# Review of a helical minibinder against a bacterial transferase

A tryptophan in a loop marks this site on the target, a bacterial transferase, with a glutamate beside it and aromatic and charged residues on the neighbouring helices.

Target sequence: MKKVLTYGTFDLLHHGHINLLKRAKALGDYLTVAVSTDEFNLGKGKVCTYPYEERAQILEAIRYVDKVIPESNWEQKIRDVQENDIDVFVIGDDWKGKFDFLKEYCQVVYLPRTEGISTTQIKETLSGQ

The starting design was a minibinder of 65 residues that met the site with two helices.

Starting sequence: GNERNYSPAERKYRRMAKAANEASFDAYYKREMKAARKKGDKRMIKALKALRKSFAEFMAEMFAD

Predicted complex (target, then binder):
Amino acid sequence: MKKVLTYGTFDLLHHGHINLLKRAKALGDYLTVAVSTDEFNLGKGKVCTYPYEERAQILEAIRYVDKVIPESNWEQKIRDVQENDIDVFVIGDDWKGKFDFLKEYCQVVYLPRTEGISTTQIKETLSGQ
Amino acid sequence: GNERNYSPAERKYRRMAKAANEASFDAYYKREMKAARKKGDKRMIKALKALRKSFAEFMAEMFAD
Repeated sequence: MKKVLTYGTFDLLHHGHINLLKRAKALGDYLTVAVSTDEFNLGKGKVCTYPYEERAQILEAIRYVDKVIPESNWEQKIRDVQENDIDVFVIGDDWKGKFDFLKEYCQVVYLPRTEGISTTQIKETLSGQ
Repeated sequence: GNERNYSPAERKYRRMAKAANEASFDAYYKREMKAARKKGDKRMIKALKALRKSFAEFMAEMFAD
């Protein structure tokens, strides 16, 4: 069984998120998604529309997602790969090179973004009318 | 614009969060590097050094004012 890991905030899910998850799942058989906690996001200056618990619950309902874990800090990445027996780590290519430290333990894949959609654009559309 | 202009309360929180992240990472790094060196785990030593570089880049991007 080939196990895949990806990270993200996944607030206000849109087509780009689904494309990433579908492509990540296609790299293996079992997809674990690490979802940033509210505390981690606040430290980064991000305020989500949905709290962590709701974002995680929504992701658990997506057919491509097999397991959800929290992302609470930067250092957990090696532990997450080892403890979840990860074969492939995948993330958007905005982060290209930043996760190469994981290459000691798994394959690292950077995927291009789906153009033309973002959580920011969705929030602006819903509120800016 | 939509640039990240933080209130005084938000700036205080960000300074505290930055310090907490640095302390958490430093404690993790010290503990894991010591264990890896005792075991002679060259893969983990290499990974931890690269992780520290990645952490520094993450902190610079996320906590820039």

All structures and binding changes described here were computed, and none was measured in an experiment. Each step mutated the parent sequence, meaning the best design up to that point, and was compared with it.

Step 1. S24R changed a serine in the binder's first helix that hydrogen-bonded to target Glu75. In this variant, the predicted interaction with the target was strengthened. Arg24 formed a salt bridge with Glu75 and lay against target Asn73, so a longer, positively charged side chain probably suited this acidic loop better than a short hydroxyl. S24R entered the parent sequence.

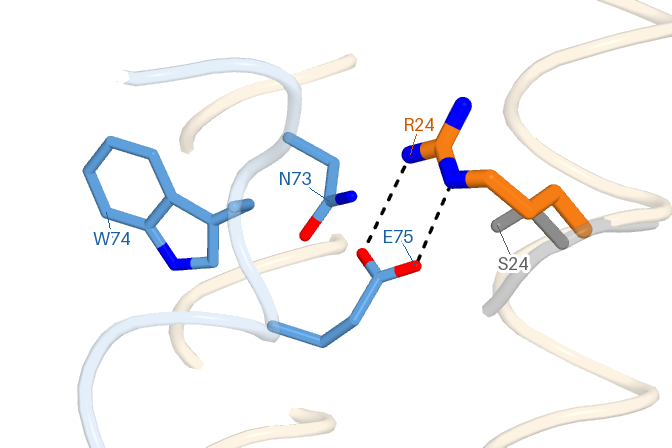
S24R beside target Asn73, Trp74 and Glu75, with the old side chain in gray, the new one in orange and target residues in blue. Dashes in these pictures mark polar contacts in a single prediction; the text counts only contacts that most of the models share.

Step 2. Y13S replaced a first-helix tyrosine that rested on target Leu42. Predicted binding held. Ser13 kept no stable contact with the target, which suggested that the ring had contributed little. The parent sequence was unchanged.

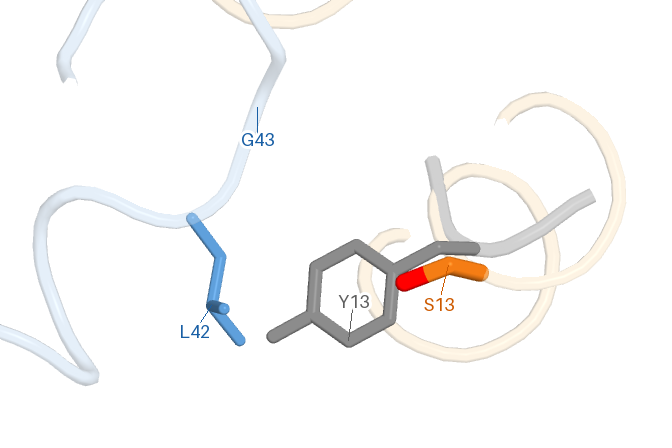
Y13S near target Leu42 and Gly43.

Step 3. R24S + S54A removed the arginine paired with target Glu75 and a second-helix serine that hydrogen-bonded to target Trp74 and the Lys98 backbone while touching Phe101. So mutated, the binder was expected to bind less strongly. Ser24 returned to a simple hydrogen bond, and Ala54 kept only the Phe101 contact. Undoing step 1 could have explained the loss alone, leaving the cost of S54A unknown. Neither mutation was kept.

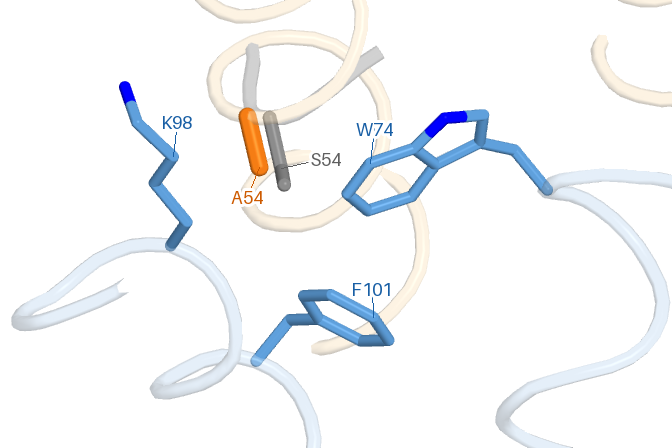
S54A among target Trp74, Lys98 and Phe101.

Step 4. M44V + F55A shortened two second-helix residues: Met44, which touched target Ile78 and hydrogen-bonded through its backbone to Tyr105, and Phe55, which lay against target Trp74. The modelled interaction was greatly weakened. No reliable placement of the binder emerged, so new contacts could not be read. Losing hydrophobic bulk in two places was a plausible cause, though the shares could not be separated. The pair was dropped.

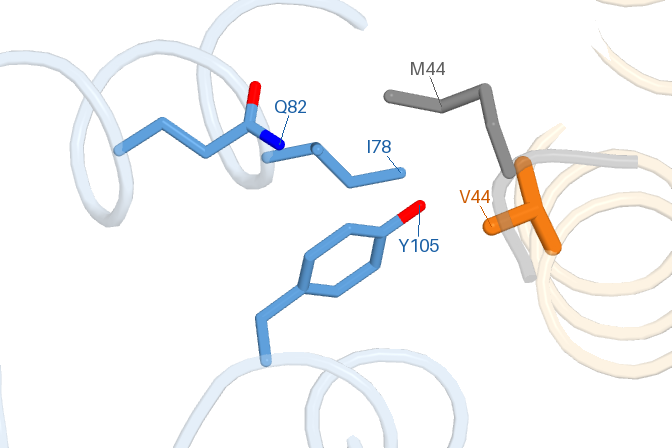
M44V with target Ile78, Gln82 and Tyr105.

Step 5. M44I exchanged the same methionine, next to target Ile78 and Tyr105, for a branched residue of similar size. Computed binding worsened. Ile44 touched Tyr105 but lost Ile78 and the backbone hydrogen bond, while binder Arg43 lost target Tyr105 and binder Lys46 lost its salt bridge to target Glu104. Branching near the backbone may have shifted this end of the helix. Met44 stayed.

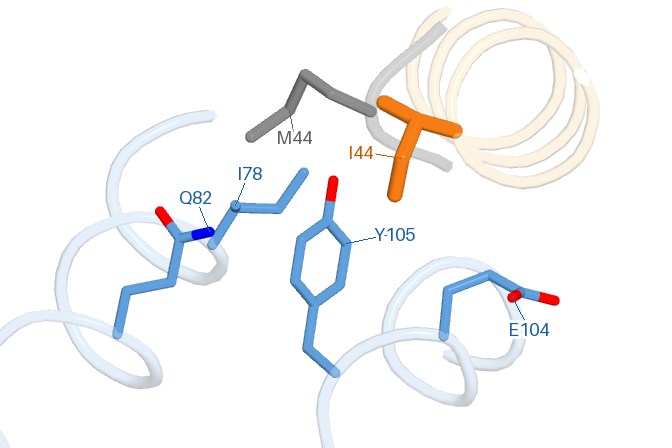
M44I with target Ile78, Gln82, Glu104 and Tyr105.

Step 6. A17L enlarged a first-helix alanine that only grazed target Gly43. The mutant was predicted to bind about as strongly as the parent sequence. Leu17 merely brushed target Leu42 and Gly43, apparently burying too little surface to matter, and was not adopted.

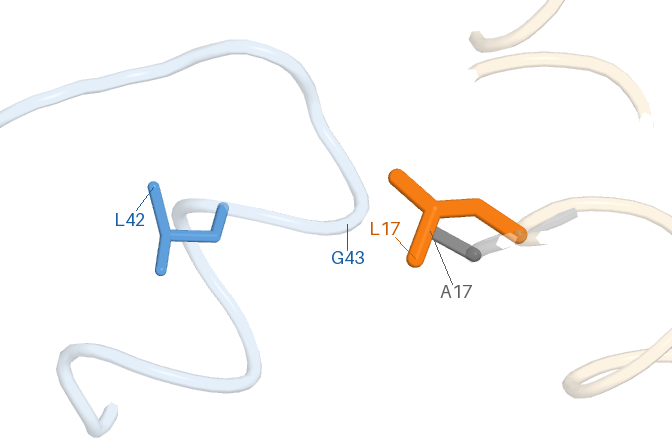
A17L near target Leu42 and Gly43.

Step 7. L51V shortened a second-helix leucine seated against target Glu75, Ile78 and Phe101. In this variant, the predicted interaction was weakened. Val51 retained Ile78 and Phe101 but no longer reached Glu75. Shorter reach or valine's poorer fit to a helix might have been responsible. Leu51 remained.

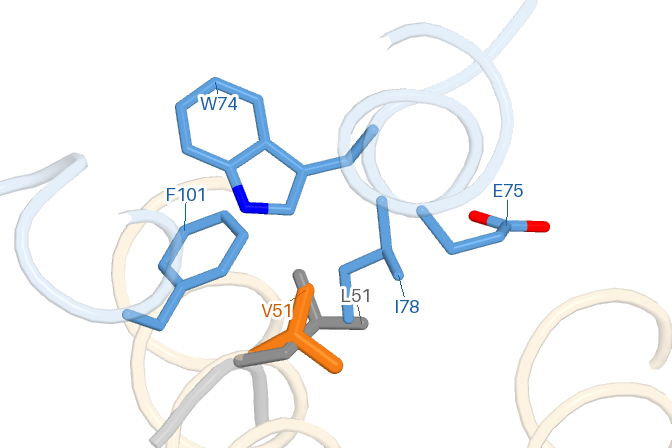
L51V among target Trp74, Glu75, Ile78 and Phe101.

Step 8. R43K + L51A changed that leucine together with a second-helix arginine that hydrogen-bonded to the target's Glu104 backbone and touched Tyr105. Modelled binding held. Lys43 lay against both residues without the hydrogen bond, Ala51 touched target Trp74 and Phe101, and the first helix made additional contacts. Unless R43K masked a loss, the tolerance of alanine pointed to shape more than size as valine's problem. The parent sequence stood.

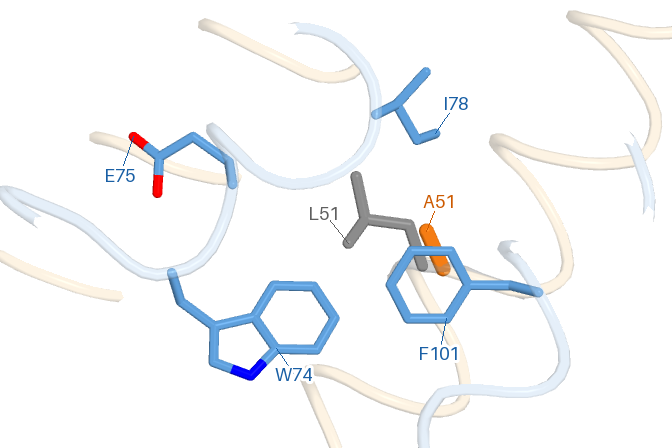
L51A among target Trp74, Glu75, Ile78 and Phe101.

Step 9. F58I + M62E altered the far end of the second helix, where Phe58 contacted target Phe40, Trp74 and Trp95, and Met62 leaned on target Lys44. With these mutations, the binder was expected to bind more strongly. Ile58 kept both tryptophans and exchanged Phe40 for target Lys98, while Glu62 only skimmed Lys44 and Trp95. Binder Tyr13 and Tyr28 gained hydrogen bonds to the target backbone, and binder Ser54 lost its bond to Trp74. A better seat for the smaller isoleucine, or an acid near the target's lysines, may have helped, but neither was tested alone. Both were carried forward.

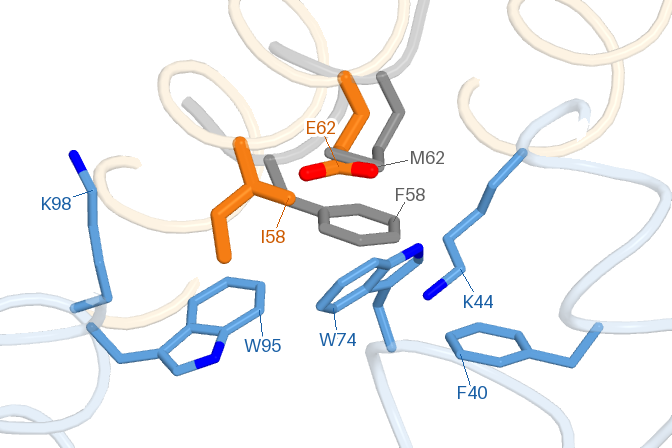
F58I + M62E with target Phe40, Lys44, Trp74, Trp95 and Lys98.

Step 10. R24Y + A47I replaced the arginine bridging to target Glu75 and a second-helix alanine lying against target Glu104. The predicted interaction was severely weakened, and the bound arrangement was too uncertain to interpret. Loss of the charge pair may have been compounded by crowding at binder position 47. Both mutations were discarded.

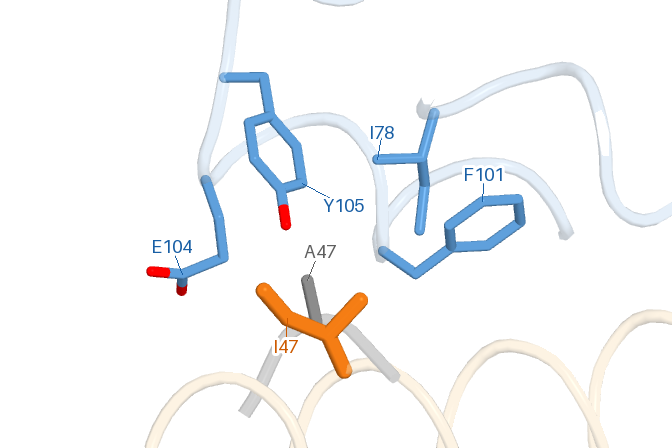
A47I with target Ile78, Phe101, Glu104 and Tyr105.

Step 11. R24Y alone changed the binder's salt-bridge partner for target Glu75. Computed binding worsened. Tyr24 made only glancing contact with the glutamate, and a neutral ring presumably could not replace the charge attraction. The loss was smaller than in step 10, implying that A47I had added harm there. Arg24 was retained.

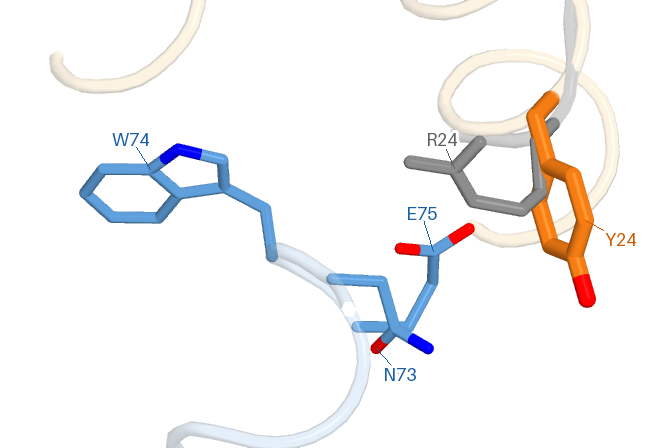
R24Y beside target Asn73, Trp74 and Glu75.

Step 12. L51V was applied to the current parent sequence, in which Leu51 contacted only target Phe101. The mutant was predicted to bind less strongly. Val51 still touched Phe101, so the contacts did not explain the loss, although a cost in helix stability would have fitted both valine results. It was not kept.

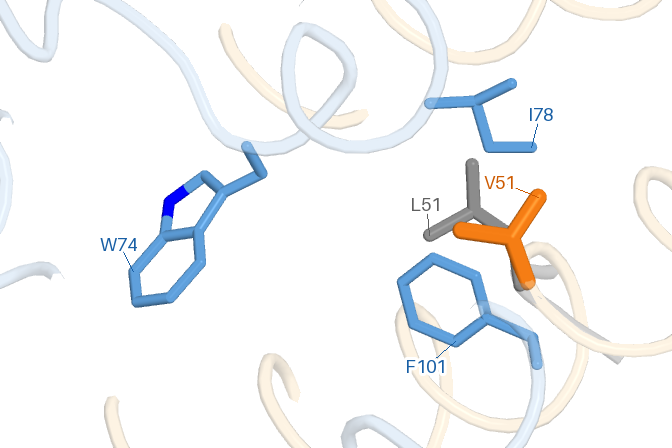
L51V with target Trp74, Ile78 and Phe101.

Step 13. Y13A removed the tyrosine that by now both rested on target Leu42 and hydrogen-bonded to its backbone. In this variant, the modelled interaction was preserved. Ala13 had no lasting target contact, so even the added hydrogen bond seemed dispensable. The parent sequence kept Tyr13.

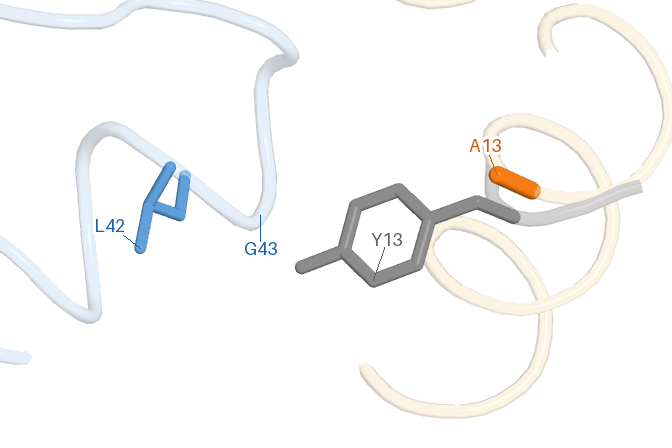
Y13A near target Leu42 and Gly43.

Step 14. R24H put histidine in place of the arginine paired with target Glu75. Predicted binding declined. His24 scarcely reached the glutamate and formed no salt bridge, probably because histidine is shorter and mostly uncharged at neutral pH. Arg24 stayed.

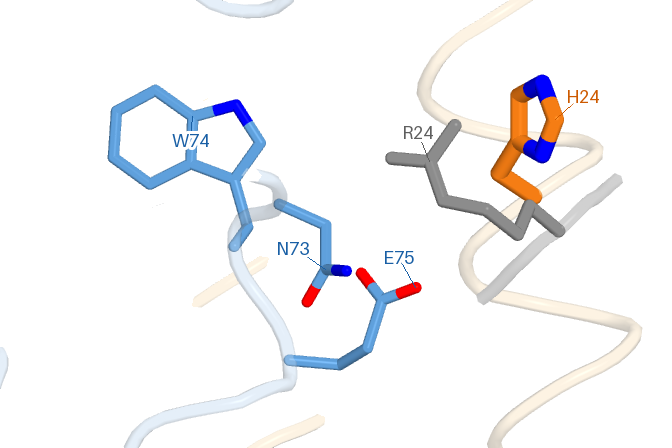
R24H beside target Asn73, Trp74 and Glu75.

Step 15. A50I + F55Y enlarged two second-helix residues, Ala50 against target Phe101 and Phe55 against target Trp74. The resulting binder was expected to bind less strongly. Both contacts survived and Ile50 also reached target Asp100, but binder Arg43 lost its hydrogen bond to the target's Glu104 backbone. Extra bulk may have nudged the helix, though neither mutation could be singled out. The pair was set aside.

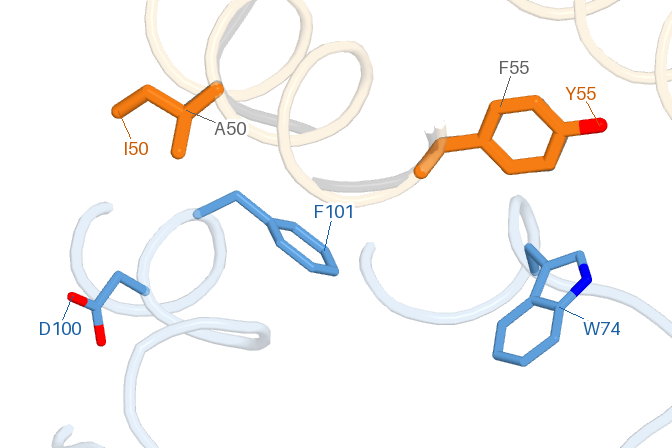
A50I + F55Y with target Trp74, Asp100 and Phe101.

Step 16. Y13E placed an acid where tyrosine had touched and hydrogen-bonded to target Leu42. The computed interaction was preserved. Like serine and alanine before it, Glu13 found no consistent partner, supporting the view that this position carried little of the interface. The parent sequence was unchanged.

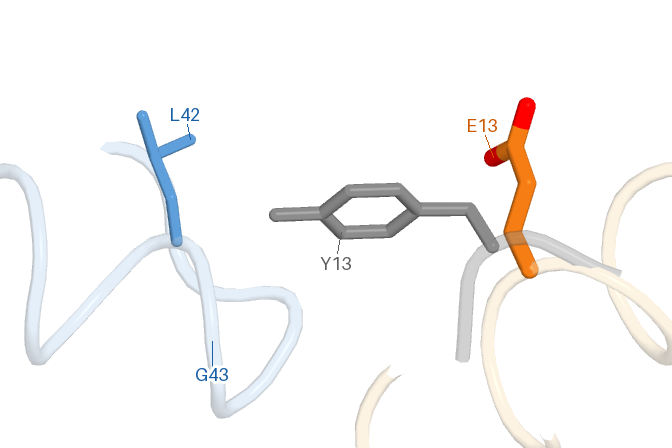
Y13E near target Leu42 and Gly43.

Step 17. M44I was made in the current parent sequence, where Met44 still met target Ile78 and hydrogen-bonded through its backbone to Tyr105. Predicted binding worsened sharply. Ile44 lost Ile78 and only brushed Tyr105, which also parted from binder Arg43 while gaining binder Ala47. As in step 5, methionine's flexible, unbranched chain seemed to fit where isoleucine could not. Met44 was retained.

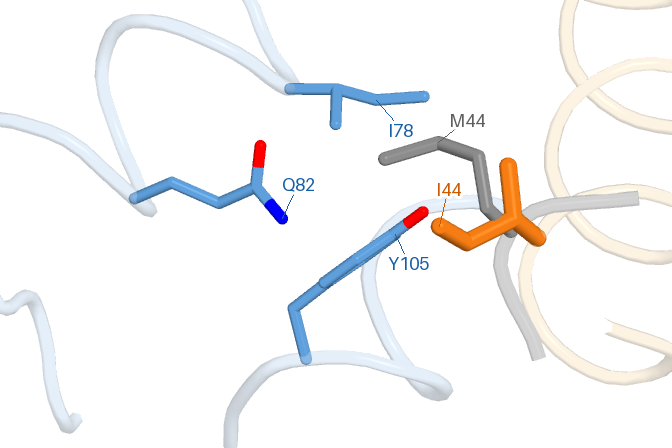
M44I with target Ile78, Gln82 and Tyr105.

Step 18. L51Q introduced a polar side chain where leucine touched target Phe101. So mutated, the binder was predicted to bind more strongly. Gln51 kept Phe101, reached target Ile78 and hydrogen-bonded to the backbone of target Glu75. Glutamine suits a helix, and its methylene groups likely preserved the packing while its amide satisfied a polar group in the loop. L51Q joined the parent sequence.

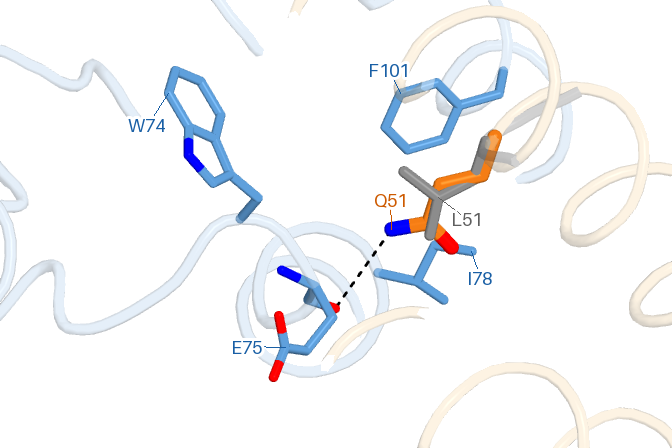
L51Q among target Trp74, Glu75, Ile78 and Phe101.

Step 19. M44Y + I58A changed the methionine against target Ile78 and Tyr105 and the isoleucine against target Trp74, Trp95 and Lys98. In this variant, the modelled interaction was weakened. Tyr44 kept only Ile78, and Ala58 only Trp74. Binder Glu57 lost its salt bridge to Lys98, and binder Gln51 moved its hydrogen bond to the Trp74 backbone. Poorer packing at either end of the helix could have accounted for the result. Neither mutation was kept.

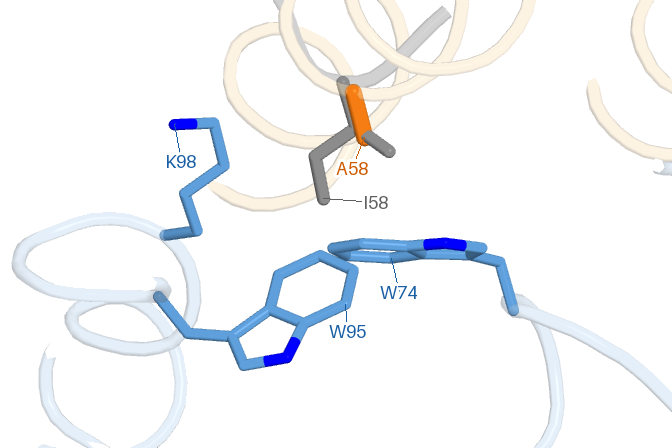
I58A with target Trp74, Trp95 and Lys98.

The best design overall was the parent sequence from step 18, carrying S24R + L51Q + F58I + M62E. Its predicted binding was far better than that of the start, and its interface was modelled with confidence.

Final sequence: GNERNYSPAERKYRRMAKAANEARFDAYYKREMKAARKKGDKRMIKALKAQRKSFAEIMAEEFAD

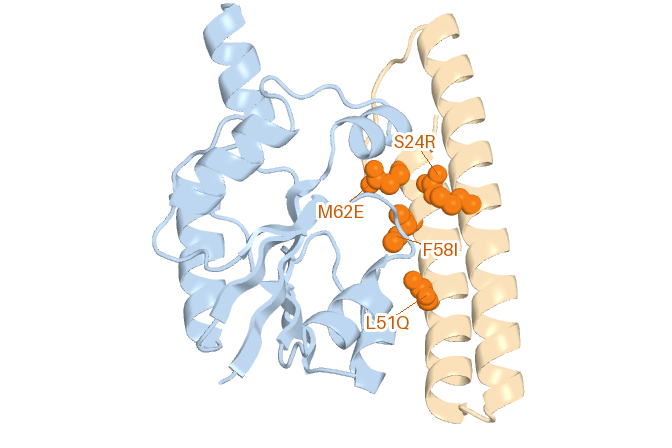
The whole final complex, with the target in pale blue, the binder in pale orange and the side chains of S24R + L51Q + F58I + M62E as orange spheres.

At the target's Glu75, the predictions favored two kinds of polar partner: a long, positive arginine at binder position 24 for the carboxylate, and glutamine at 51 for the backbone. Around target Trp74 they favored hydrophobic cover, supplied by binder Phe55, Ile58 and Met59, although Ile58 was only assessed together with Glu62. Toward target Ile78 and Tyr105 they favored a flexible methionine at binder position 44.

The best model also kept small alanines at binder positions 47 and 50, against target Glu104 and Phe101. Complementary charges lay nearby, with binder Lys46 paired to target Glu104 and binder Glu57 and Glu61 to target Lys98, though those binder residues were never mutated. Binder positions 13 and 17 appeared indifferent to the substitutions tried.

The predictions disfavored serine, tyrosine or histidine at binder position 24, and branching near the backbone, as with isoleucine at 44 or valine at 51. Isoleucine at 47 or 50, replacement of Phe55, valine or tyrosine at 44 and alanine at 58 also appeared in variants with weaker predicted binding, but only alongside other mutations, so the case for avoiding each was less certain.